Our starting design is an antibody Fv modelled against an addiction module antitoxin. Every structure and binding outcome here is a computational estimate, and none has been measured.

The target: MRDVSWLPSAEDDLAQIISYIAERSPQAARNLRQRIDLAVRSLARHPCRYRVGRVVGTRELVVHVNYVVAYRVTERAIEVIDILHARREYPSD

The starting design: VH: EVQLQQSGPELVRPGASMKISCKASGYTFTKYYMNWVKQSHGKNLEWIGLIFPHNGKTSYNQKFKGKATLTVDKSSSTAYMELLSLTSEDSAVYYCARPDLGLWSRGALRYWGQGTTLTVSS VL: QAVVTQESALTTSPGETVTLTCRSSTGTPITRYQVNWVQEKPDHLFTGLIGGASVRLPGVPARFSGSLIGDKAALTITGAQTEDEAIYFCALRYSRFWVFGGGTKLTVL

Computed backbone of the complex, before any changes:
């Protein structure tokens, strides 16, 4: 199985998202964090199961109605590159 | 449409402090990080820091800690940067810039203010 | 702190394809950054062009494309126009801070 590695920007964005949610609901923040952790762990078993991402060479795993994990698969690792908002705030391109 | 309107050019003496304003319009001010950038010698860009207007939390480039202070006024949708203890090395054009993604600092810097020229002269 | 290298200047002609590059000179691979491109037109007119190395921001003309090639990020303008004369910065995000390249002045003659 490949190891999971997080880009520093993705780690920072996760921390910001969790902190933002925790201001309103600590329980919702814990639940989301657990969902993301479990989903990212599953990538080691099923690295290519999820849809191809917007960025060439990436894939996207929907972890919540509002949150998507963007990742890529290398020879050695699964790299989490971003946490995205699932719903766009603009008309789709 | 998104607009970031900065305060006008300033000529100040060494040792002074000054505050640059960035008035936002065309979007929900509290939902987007505001970044600040310094342009020296007409080309070189340095990231100064960011502020999240929702809660006022900041992050700074280590180089600018003690030099720059970022604040917001939510009621006027205005971001501020105060520069302290000015020297000639602070002479530059300063920009506010907003990312394309709302609640995350990671968004590309899509929208920029027109710039504020600061000249520090004795 | 990363040092980000770009060509200082490039010249092209209307209708030509031109590629600008961006490289980090530290030991950290370009793939460890979120890569972005911004355009500066005369009188300090900055706009974002590309995020996530290859994603055009809304309203950016289709002639602009971004990619990662080996250890570089690339911005390609396919069919350059006279209004594309500008300075182009790559901007690398690591954690929550940004590092800018020195900028490439593109002249379209």
């Amino acid at each position: 199985m490949r190891d999971v590695s997080w880009l520093p920007s993705a780690e920072d964005d996760l921390a910001q998202i969790i902190s933002y949610i925790a201001e309103r609901s600590p329980q919702a923040a814990r639940n989301l964090r657990q969902r993301i952790d479990l989903a990212v762990r599953s990538l080691a078993r099923h690295p290519c199961r999820y849809r191809v991402g917007r960025v060439v060479g990436t894939r996207e795993l929907v972890v919540h109605v509002n949150y998507v994990v963007a990742y890529r698969v290398t020879e050695r690792a699964i790299e989490v590159i971003d946490i995205l908002h699932a719903r766009r705030e603009y008309p789709s391109d | 449409e998104v607009q970031l309107q900065q305060s006008g050019p300033e000529l100040v003496r060494p040792g002074a402090s000054m505050k640059i304003s960035c008035k936002a319009s065309g979007y929900t001010f509290t939902k987007y990080y505001m970044n600040w950038v310094k342009q020296s010698h007409g080309k070189n860009l340095e990231w100064i820091g960011l502020i999240f207007p929702h809660n006022g939390k900041t992050s700074y480039n280590q180089k600018f800690k003690g030099k720059a202070t970022l604040t917001v006024d939510k009621s006027s949708s205005t971001a501020y940067m105060e520069l302290l203890s000015l020297t000639s090395e602070d002479s530059a054009v300063y920009y506010c810039a907003r990312p394309d993604l709302g609640l995350w600092s990671r968004g590309a810097l899509r929208y920029w203010g027109q710039g504020t020229t600061l000249t520090v002269s004795s | 702190q990363a040092v980000v290298t770009q060509e200082s200047a490039l010249t092209t002609s209307p209708g030509e394809t031109v590629t600008l590059t961006c490289r980090s000179s530290t030991g950290t691979p370009i793939t460890r950054y979120q890569v972005n491109w911004v355009q500066e037109k005369p009188d300090h007119l900055f706009t974002g062009l590309i995020g996530g190395a290859s994603v055009r921001l809304p309203g950016v003309p289709a002639r602009f494309s971004g990619s990662l090639i080996g250890d570089k990020a690339a911005l390609t303008i396919t069919g350059a126009q006279t209004e594309d004369e500008a300075i182009y910065f790559c901007a690398l995000r690591y954690s929550r801070f940004w590092v800018f390249g020195g900028g490439t002045k593109l002249t379209v003659l």

Numbering runs sequentially along each chain. Binder residues carry VH or VL, and residues without either belong to the target.

The Fv sits against a helical stretch rich in acids. VL Arg93 forms salt bridges with Asp12 and Asp13, VL Arg96 with Asp12, and VH Arg106 with Asp13 and Asp82. VL Tyr94 and VL Ser95 rest on Pro8, while CDR-H2 meets Tyr20 and Glu23. We compare each variant with the parent sequence, meaning the best design so far.

Where would you sort VH R106S with VL T31R/V55I: stronger binder, weaker binder, or no change? Essentially no change is predicted, so the parent sequence stays. VH Ser106, in CDR-H3, trades the bridges to Asp13 and Asp82 for a hydrogen bond to Asp13. VL Arg31 pairs with Glu79 but approaches the positive Arg72, and VL Ile55 settles against Val55. Gains and losses may cancel.

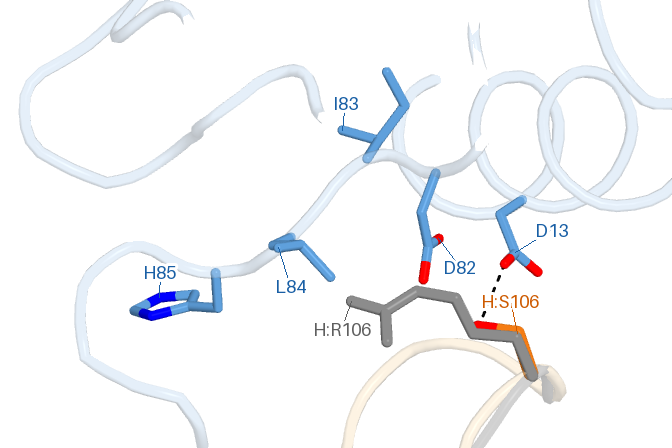
VH R106S near Asp13, Asp82 and Leu84, with the old side chain gray, the new one orange and target residues blue. Each close-up shows one of several predicted models, with close polar atoms joined by dashes; the text goes by what most predictions agree on, which may be fewer bonds.

Which direction does binding move with VL Q34R? Upward, in the prediction, and this becomes the parent sequence. In CDR-L1, a hydrogen bond to Asp82 becomes a salt bridge, plausibly a better match for that strand's carboxylate. The pose also shifts: VH Tyr33 switches its hydrogen bond from Gln16 to Asp12, and VH Lys31 reaches Tyr20.

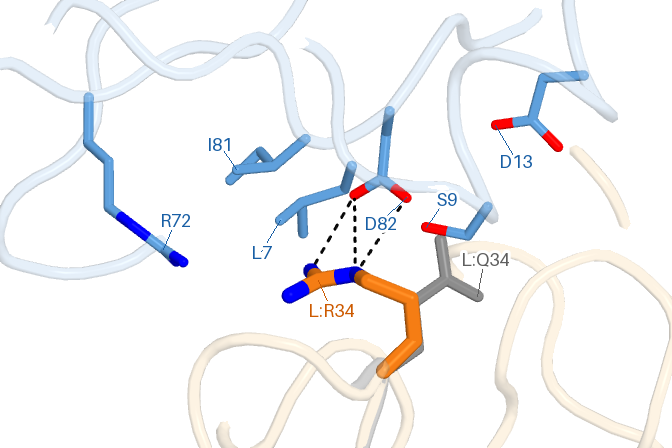
VL Q34R with Ser9, Arg72 and Asp82.

Is VH T28S with VL R34Q/S95D worth pursuing for binding? No, it is predicted to bind far worse. The mutations remove the arginine paired with Asp82, put an acid beside Pro8, and alter a threonine that only grazed Tyr20. The variant has no reliable modelled pose, so we cannot read its contacts or divide the blame.

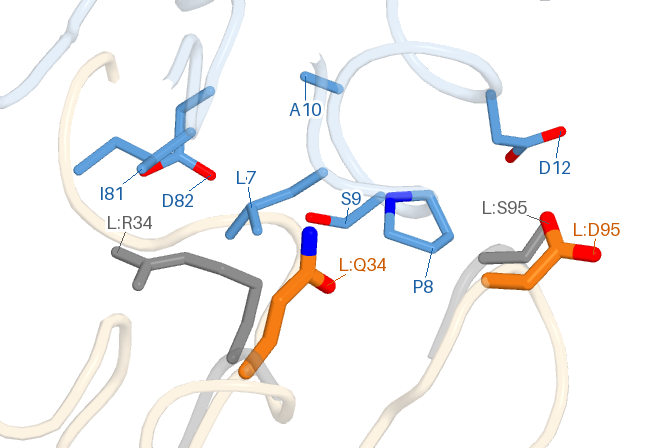
VL R34Q/S95D laid onto the earlier pose, near Pro8, Asp12 and Asp82.

True or false: VH K31T and the parent sequence bind about equally? False; the variant is expected to bind worse. This CDR-H1 lysine lies against Tyr20, which the shorter threonine hardly reaches, and VH Leu101 also loses its packing with His85. Those losses may outweigh any relief from removing a positive charge near Arg87.

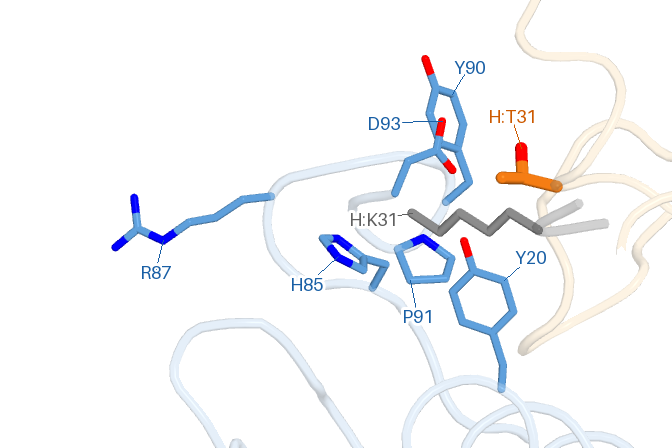
VH K31T with Tyr20, His85 and Arg87.

What does VL S95D alone do to binding? It severely impairs predicted binding, and no trustworthy pose emerges. The CDR-L3 serine sits against Pro8, and a carboxylate there may be poorly solvated or repelled by nearby Asp12. This mutation could by itself account for the failure of the earlier variant that contained it.

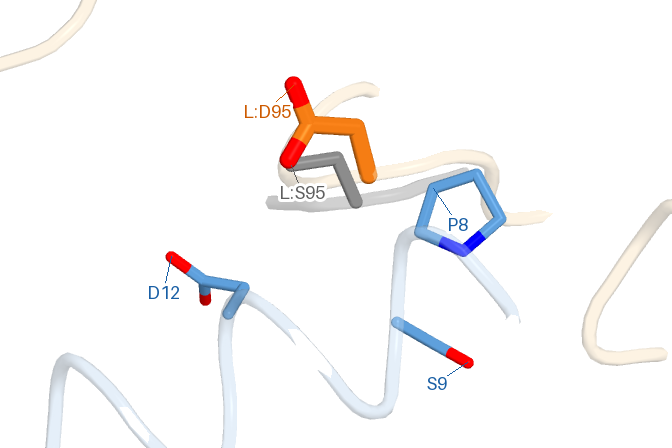
VL S95D laid onto the earlier pose, beside Pro8, Ser9 and Asp12.

Stronger, weaker or unchanged: which bin takes VH K31L/R106L with VL R32Y? Much weaker, by the prediction. In the parent sequence VH Arg106 now bridges to Glu60, whereas leucine merely brushes Asp13. VH Leu31 keeps the Tyr20 contact, and VL Tyr32 meets Pro8 in place of Leu7. The pose shifts and VH Tyr33 lets go of Asp12, so no single cause stands out.

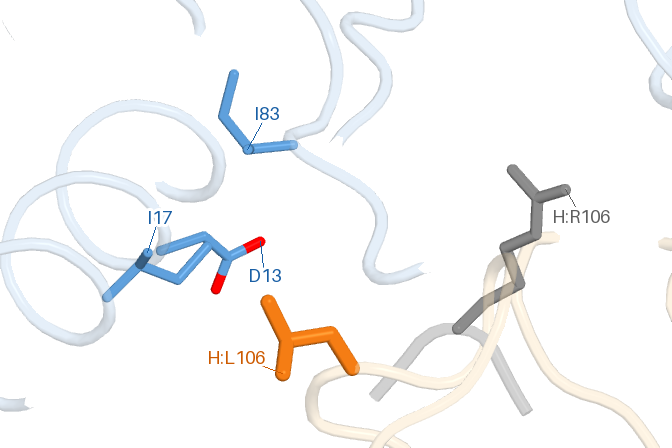
VH R106L near Asp13, Ile17 and Ile83, with the old binder laid onto the new pose.

Which way does binding go with VH K31T/Y33R/L103Y? Predicted binding rises, and all three mutations enter the parent sequence. VH Arg33, in CDR-H1, turns the hydrogen bond with Asp12 into a salt bridge. VH Tyr103, in CDR-H3, gives up some hydrophobic packing but hydrogen bonds to Glu60 and, backbone to backbone, to His85. Since VH K31T hurt alone, the gain probably comes from one or both of its companions.

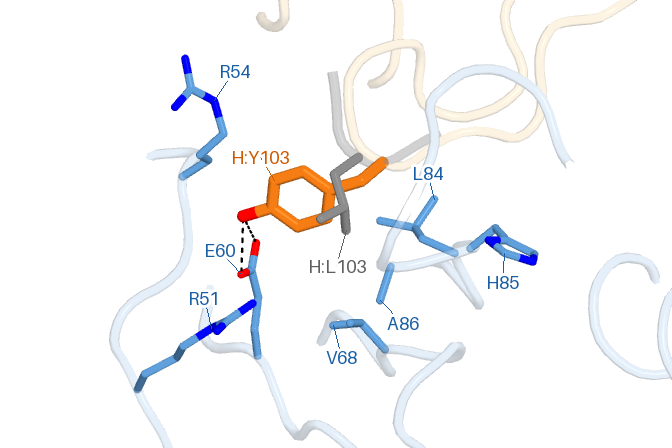
VH L103Y with Arg54, Glu60 and His85.

Should we pursue VH R106S with VL R34Y/R93N? No, its computed binding is far worse. VH Ser106 loses Glu60, VL Asn93 loses Asp12 and Asp13, and VL Tyr34 holds Asp82 by a hydrogen bond in place of a salt bridge. The pose shifts too. Stripping three arginines from their acidic partners is a likely cause, though we cannot separate their shares.

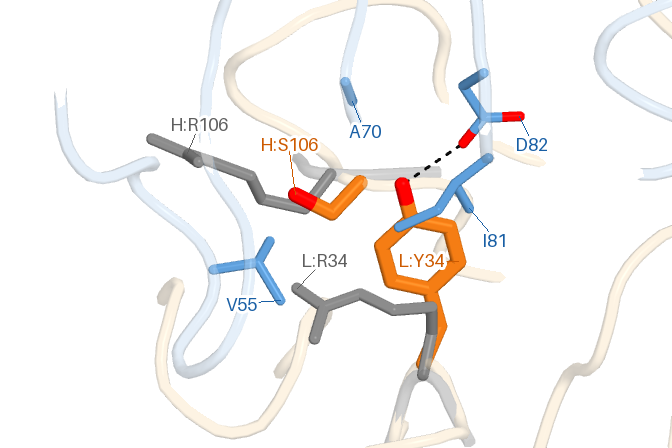
VL R34Y and VH R106S near Val55, Ile81 and Asp82, with the old binder laid onto the new pose.

Suppose I claim that VH T31I binds about as well as the parent sequence: true or false? True, as predicted, and we keep the threonine. Isoleucine makes fuller contact with Tyr20 and reaches Arg88, but this extra packing brings no evident benefit.

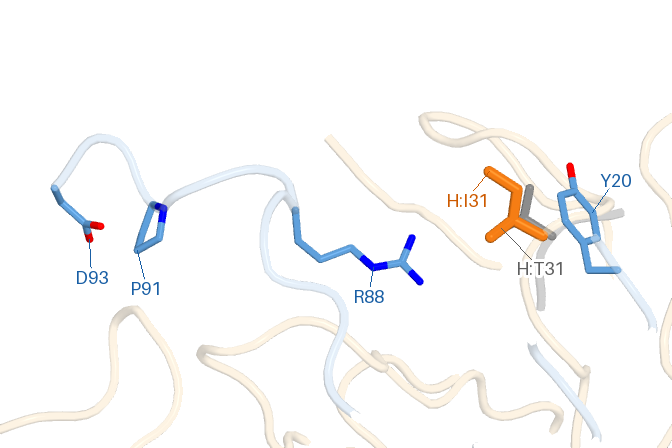
VH T31I with Tyr20 and Arg88.

How does VH R106V affect binding? It leaves predicted binding about unchanged, and the arginine stays. Valine gives up the Glu60 salt bridge and only skims Leu84 and its neighbours. That bridge therefore seems dispensable here, perhaps because VH Tyr103 also engages Glu60.

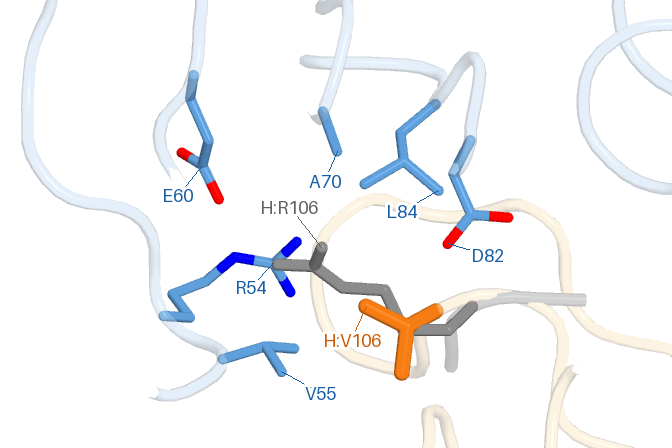
VH R106V with Arg54, Glu60 and Leu84.

Does VH R33L belong with the stronger binders, the weaker ones, or the unchanged? The weaker ones, by a large predicted margin. Leucine cannot replace the arginine's salt bridge to Asp12, which suggests that this charge pair matters. With no dependable pose, we cannot say what the leucine touches.

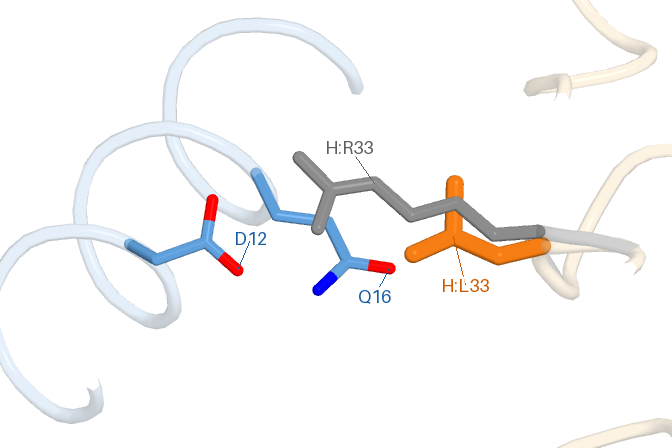
VH R33L laid onto the earlier pose, beside Asp12 and Gln16.

In which direction does VH Y32W move binding? Upward, according to the computation, and it joins the parent sequence. This CDR-H1 tyrosine makes only glancing contact with Glu89, whereas tryptophan lies against His85. The larger ring plausibly covers surface that the smaller one cannot reach.

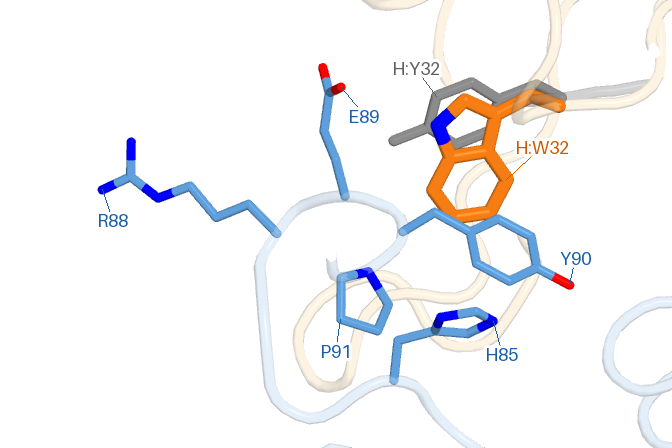
VH Y32W with His85, Arg88 and Glu89.

Is VH R33Y worth taking forward? No, it is expected to bind far worse. Tyrosine preserves the packing against Gln16 but loses the salt bridge to Asp12. This reversal isolates one of the three mutations we adopted together. With both leucine and tyrosine failing here, the positive charge looks like the important feature.

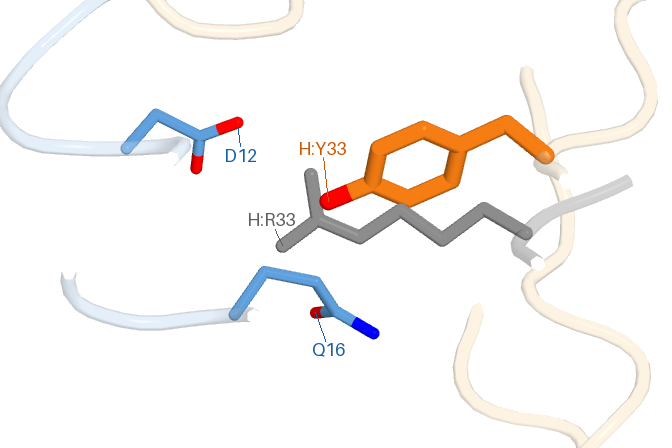
VH R33Y with Asp12 and Gln16.

VH K57D and the parent sequence bind about equally: true or false? True in the prediction, so the lysine stays. Neither side chain at this CDR-H2 position holds a lasting contact with the target, which probably explains why even a charge reversal is tolerated.

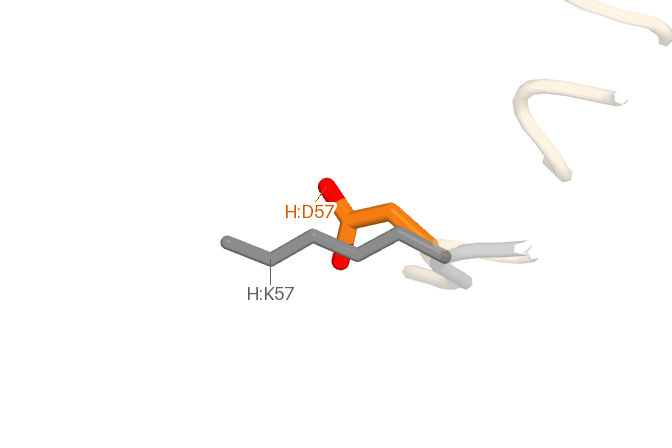
VH K57D, with no target residue close enough to draw.

What happens to binding with VH W32A/Y103F/R106L? Predicted binding suffers. VH Ala32 loses His85, and neither VH Phe103 nor VH Leu106 can offer Glu60 a polar partner, although both touch Leu84. The pose shifts, and CDR-H2 loses contacts with Gln16 and Ser19. Any of these losses could contribute.

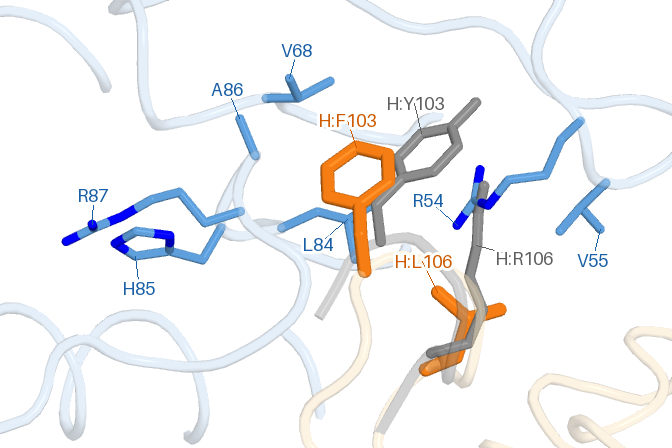
VH Y103F/R106L with Val68, Leu84 and His85.

How would you classify VH D100G/L101I with VL Y94H: stronger, weaker or unchanged? Weaker, as modelled. VH Leu101 lies against His85 and shares a backbone hydrogen bond with it, and isoleucine does neither. VH Gly100 loses only a faint touch on Arg88, while VL His94 still meets Pro8. The branched isoleucine or the flexible glycine may reshape CDR-H3, but neither is tested alone.

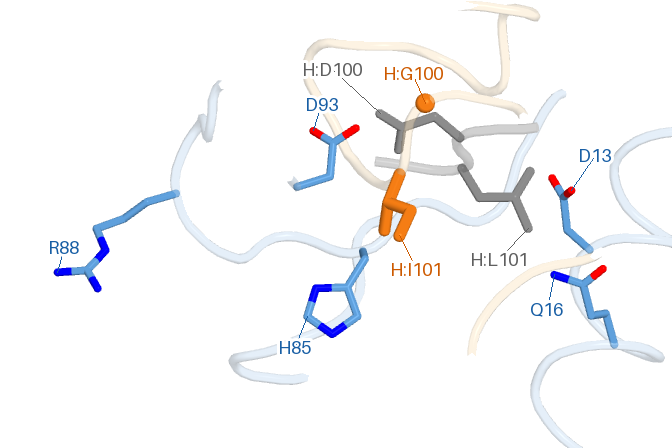
VH D100G/L101I with Gln16, His85 and Arg88.

Where does binding head with VH W32V? Downward, the prediction says. Valine loses the contact with His85, the pose shifts, and CDR-H2 again gives up contacts with Gln16 and Ser19. Because this echoes the alanine-containing variant, the large ring may help set the position of the whole Fv.

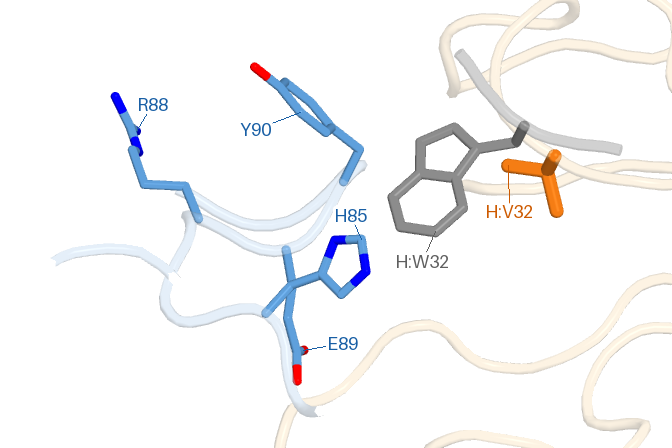
VH W32V with His85, Glu89 and Tyr90.

Does VH F52H/G102N with VL R96K merit pursuit? No, it is predicted to bind worse, and the parent sequence stands. VH His52 loses the phenylalanine's packing against Gln16 and Tyr20, and VL Lys96 keeps its charge but not the salt bridge to Asp12. VH Asn102, like the glycine, scarcely meets the target. The first two changes are the likelier causes, though none is isolated.

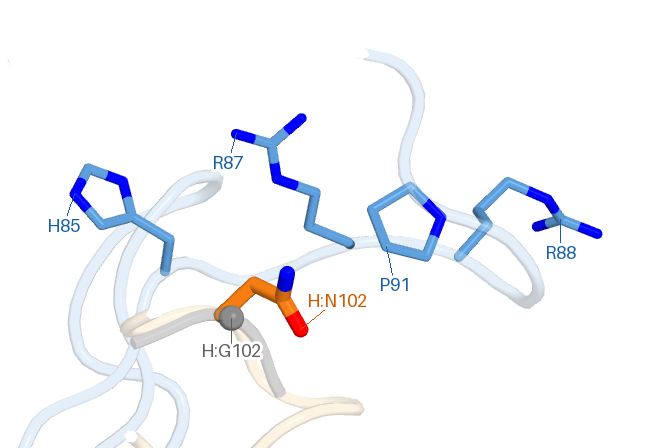
VH G102N with His85, Arg87 and Arg88.

The best design overall carries VH K31T/Y32W/Y33R/L103Y and VL Q34R. It is predicted to bind far better than the starting design, and its interface is modelled with confidence.

Its sequence: VH: EVQLQQSGPELVRPGASMKISCKASGYTFTTWRMNWVKQSHGKNLEWIGLIFPHNGKTSYNQKFKGKATLTVDKSSSTAYMELLSLTSEDSAVYYCARPDLGYWSRGALRYWGQGTTLTVSS VL: QAVVTQESALTTSPGETVTLTCRSSTGTPITRYRVNWVQEKPDHLFTGLIGGASVRLPGVPARFSGSLIGDKAALTITGAQTEDEAIYFCALRYSRFWVFGGGTKLTVL

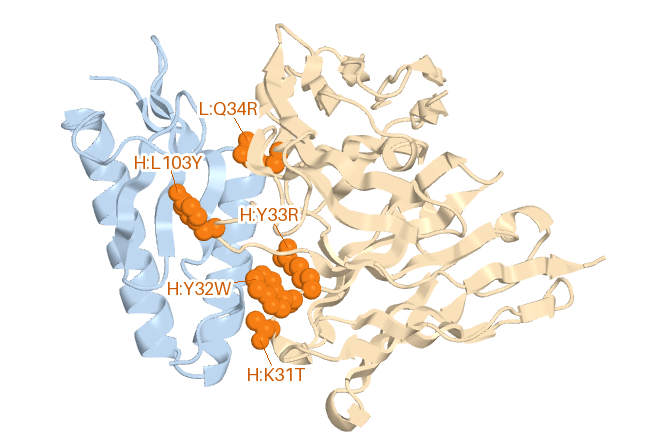
The final complex, with the target pale blue, the binder pale orange and side chains that differ from the start as orange spheres.

So what does this target want from a binder? The predictions favor arginines placed directly against its aspartates, most clearly VH Arg33 at Asp12 and VL Arg34 at Asp82. VL Arg93 and VL Arg96 also pair with the acidic helix, though we see them changed only alongside other mutations. Placement seems to count for more than overall charge, since VH Lys57 and VH Arg106 can each be replaced without predicted cost.

Around His85, the predictions favor a large aromatic side chain, VH Trp32. They also support, less directly, keeping VH Leu101 and VH Tyr103 for their backbone hydrogen bonds, the latter's hydroxyl for Glu60, and VH Phe52 for its packing against Gln16 and Tyr20. They argue against an acid in place of the small, neutral VL Ser95 beside Pro8, against an uncharged replacement for VH Arg33, against shrinking VH Trp32, and against removing several salt bridges at once.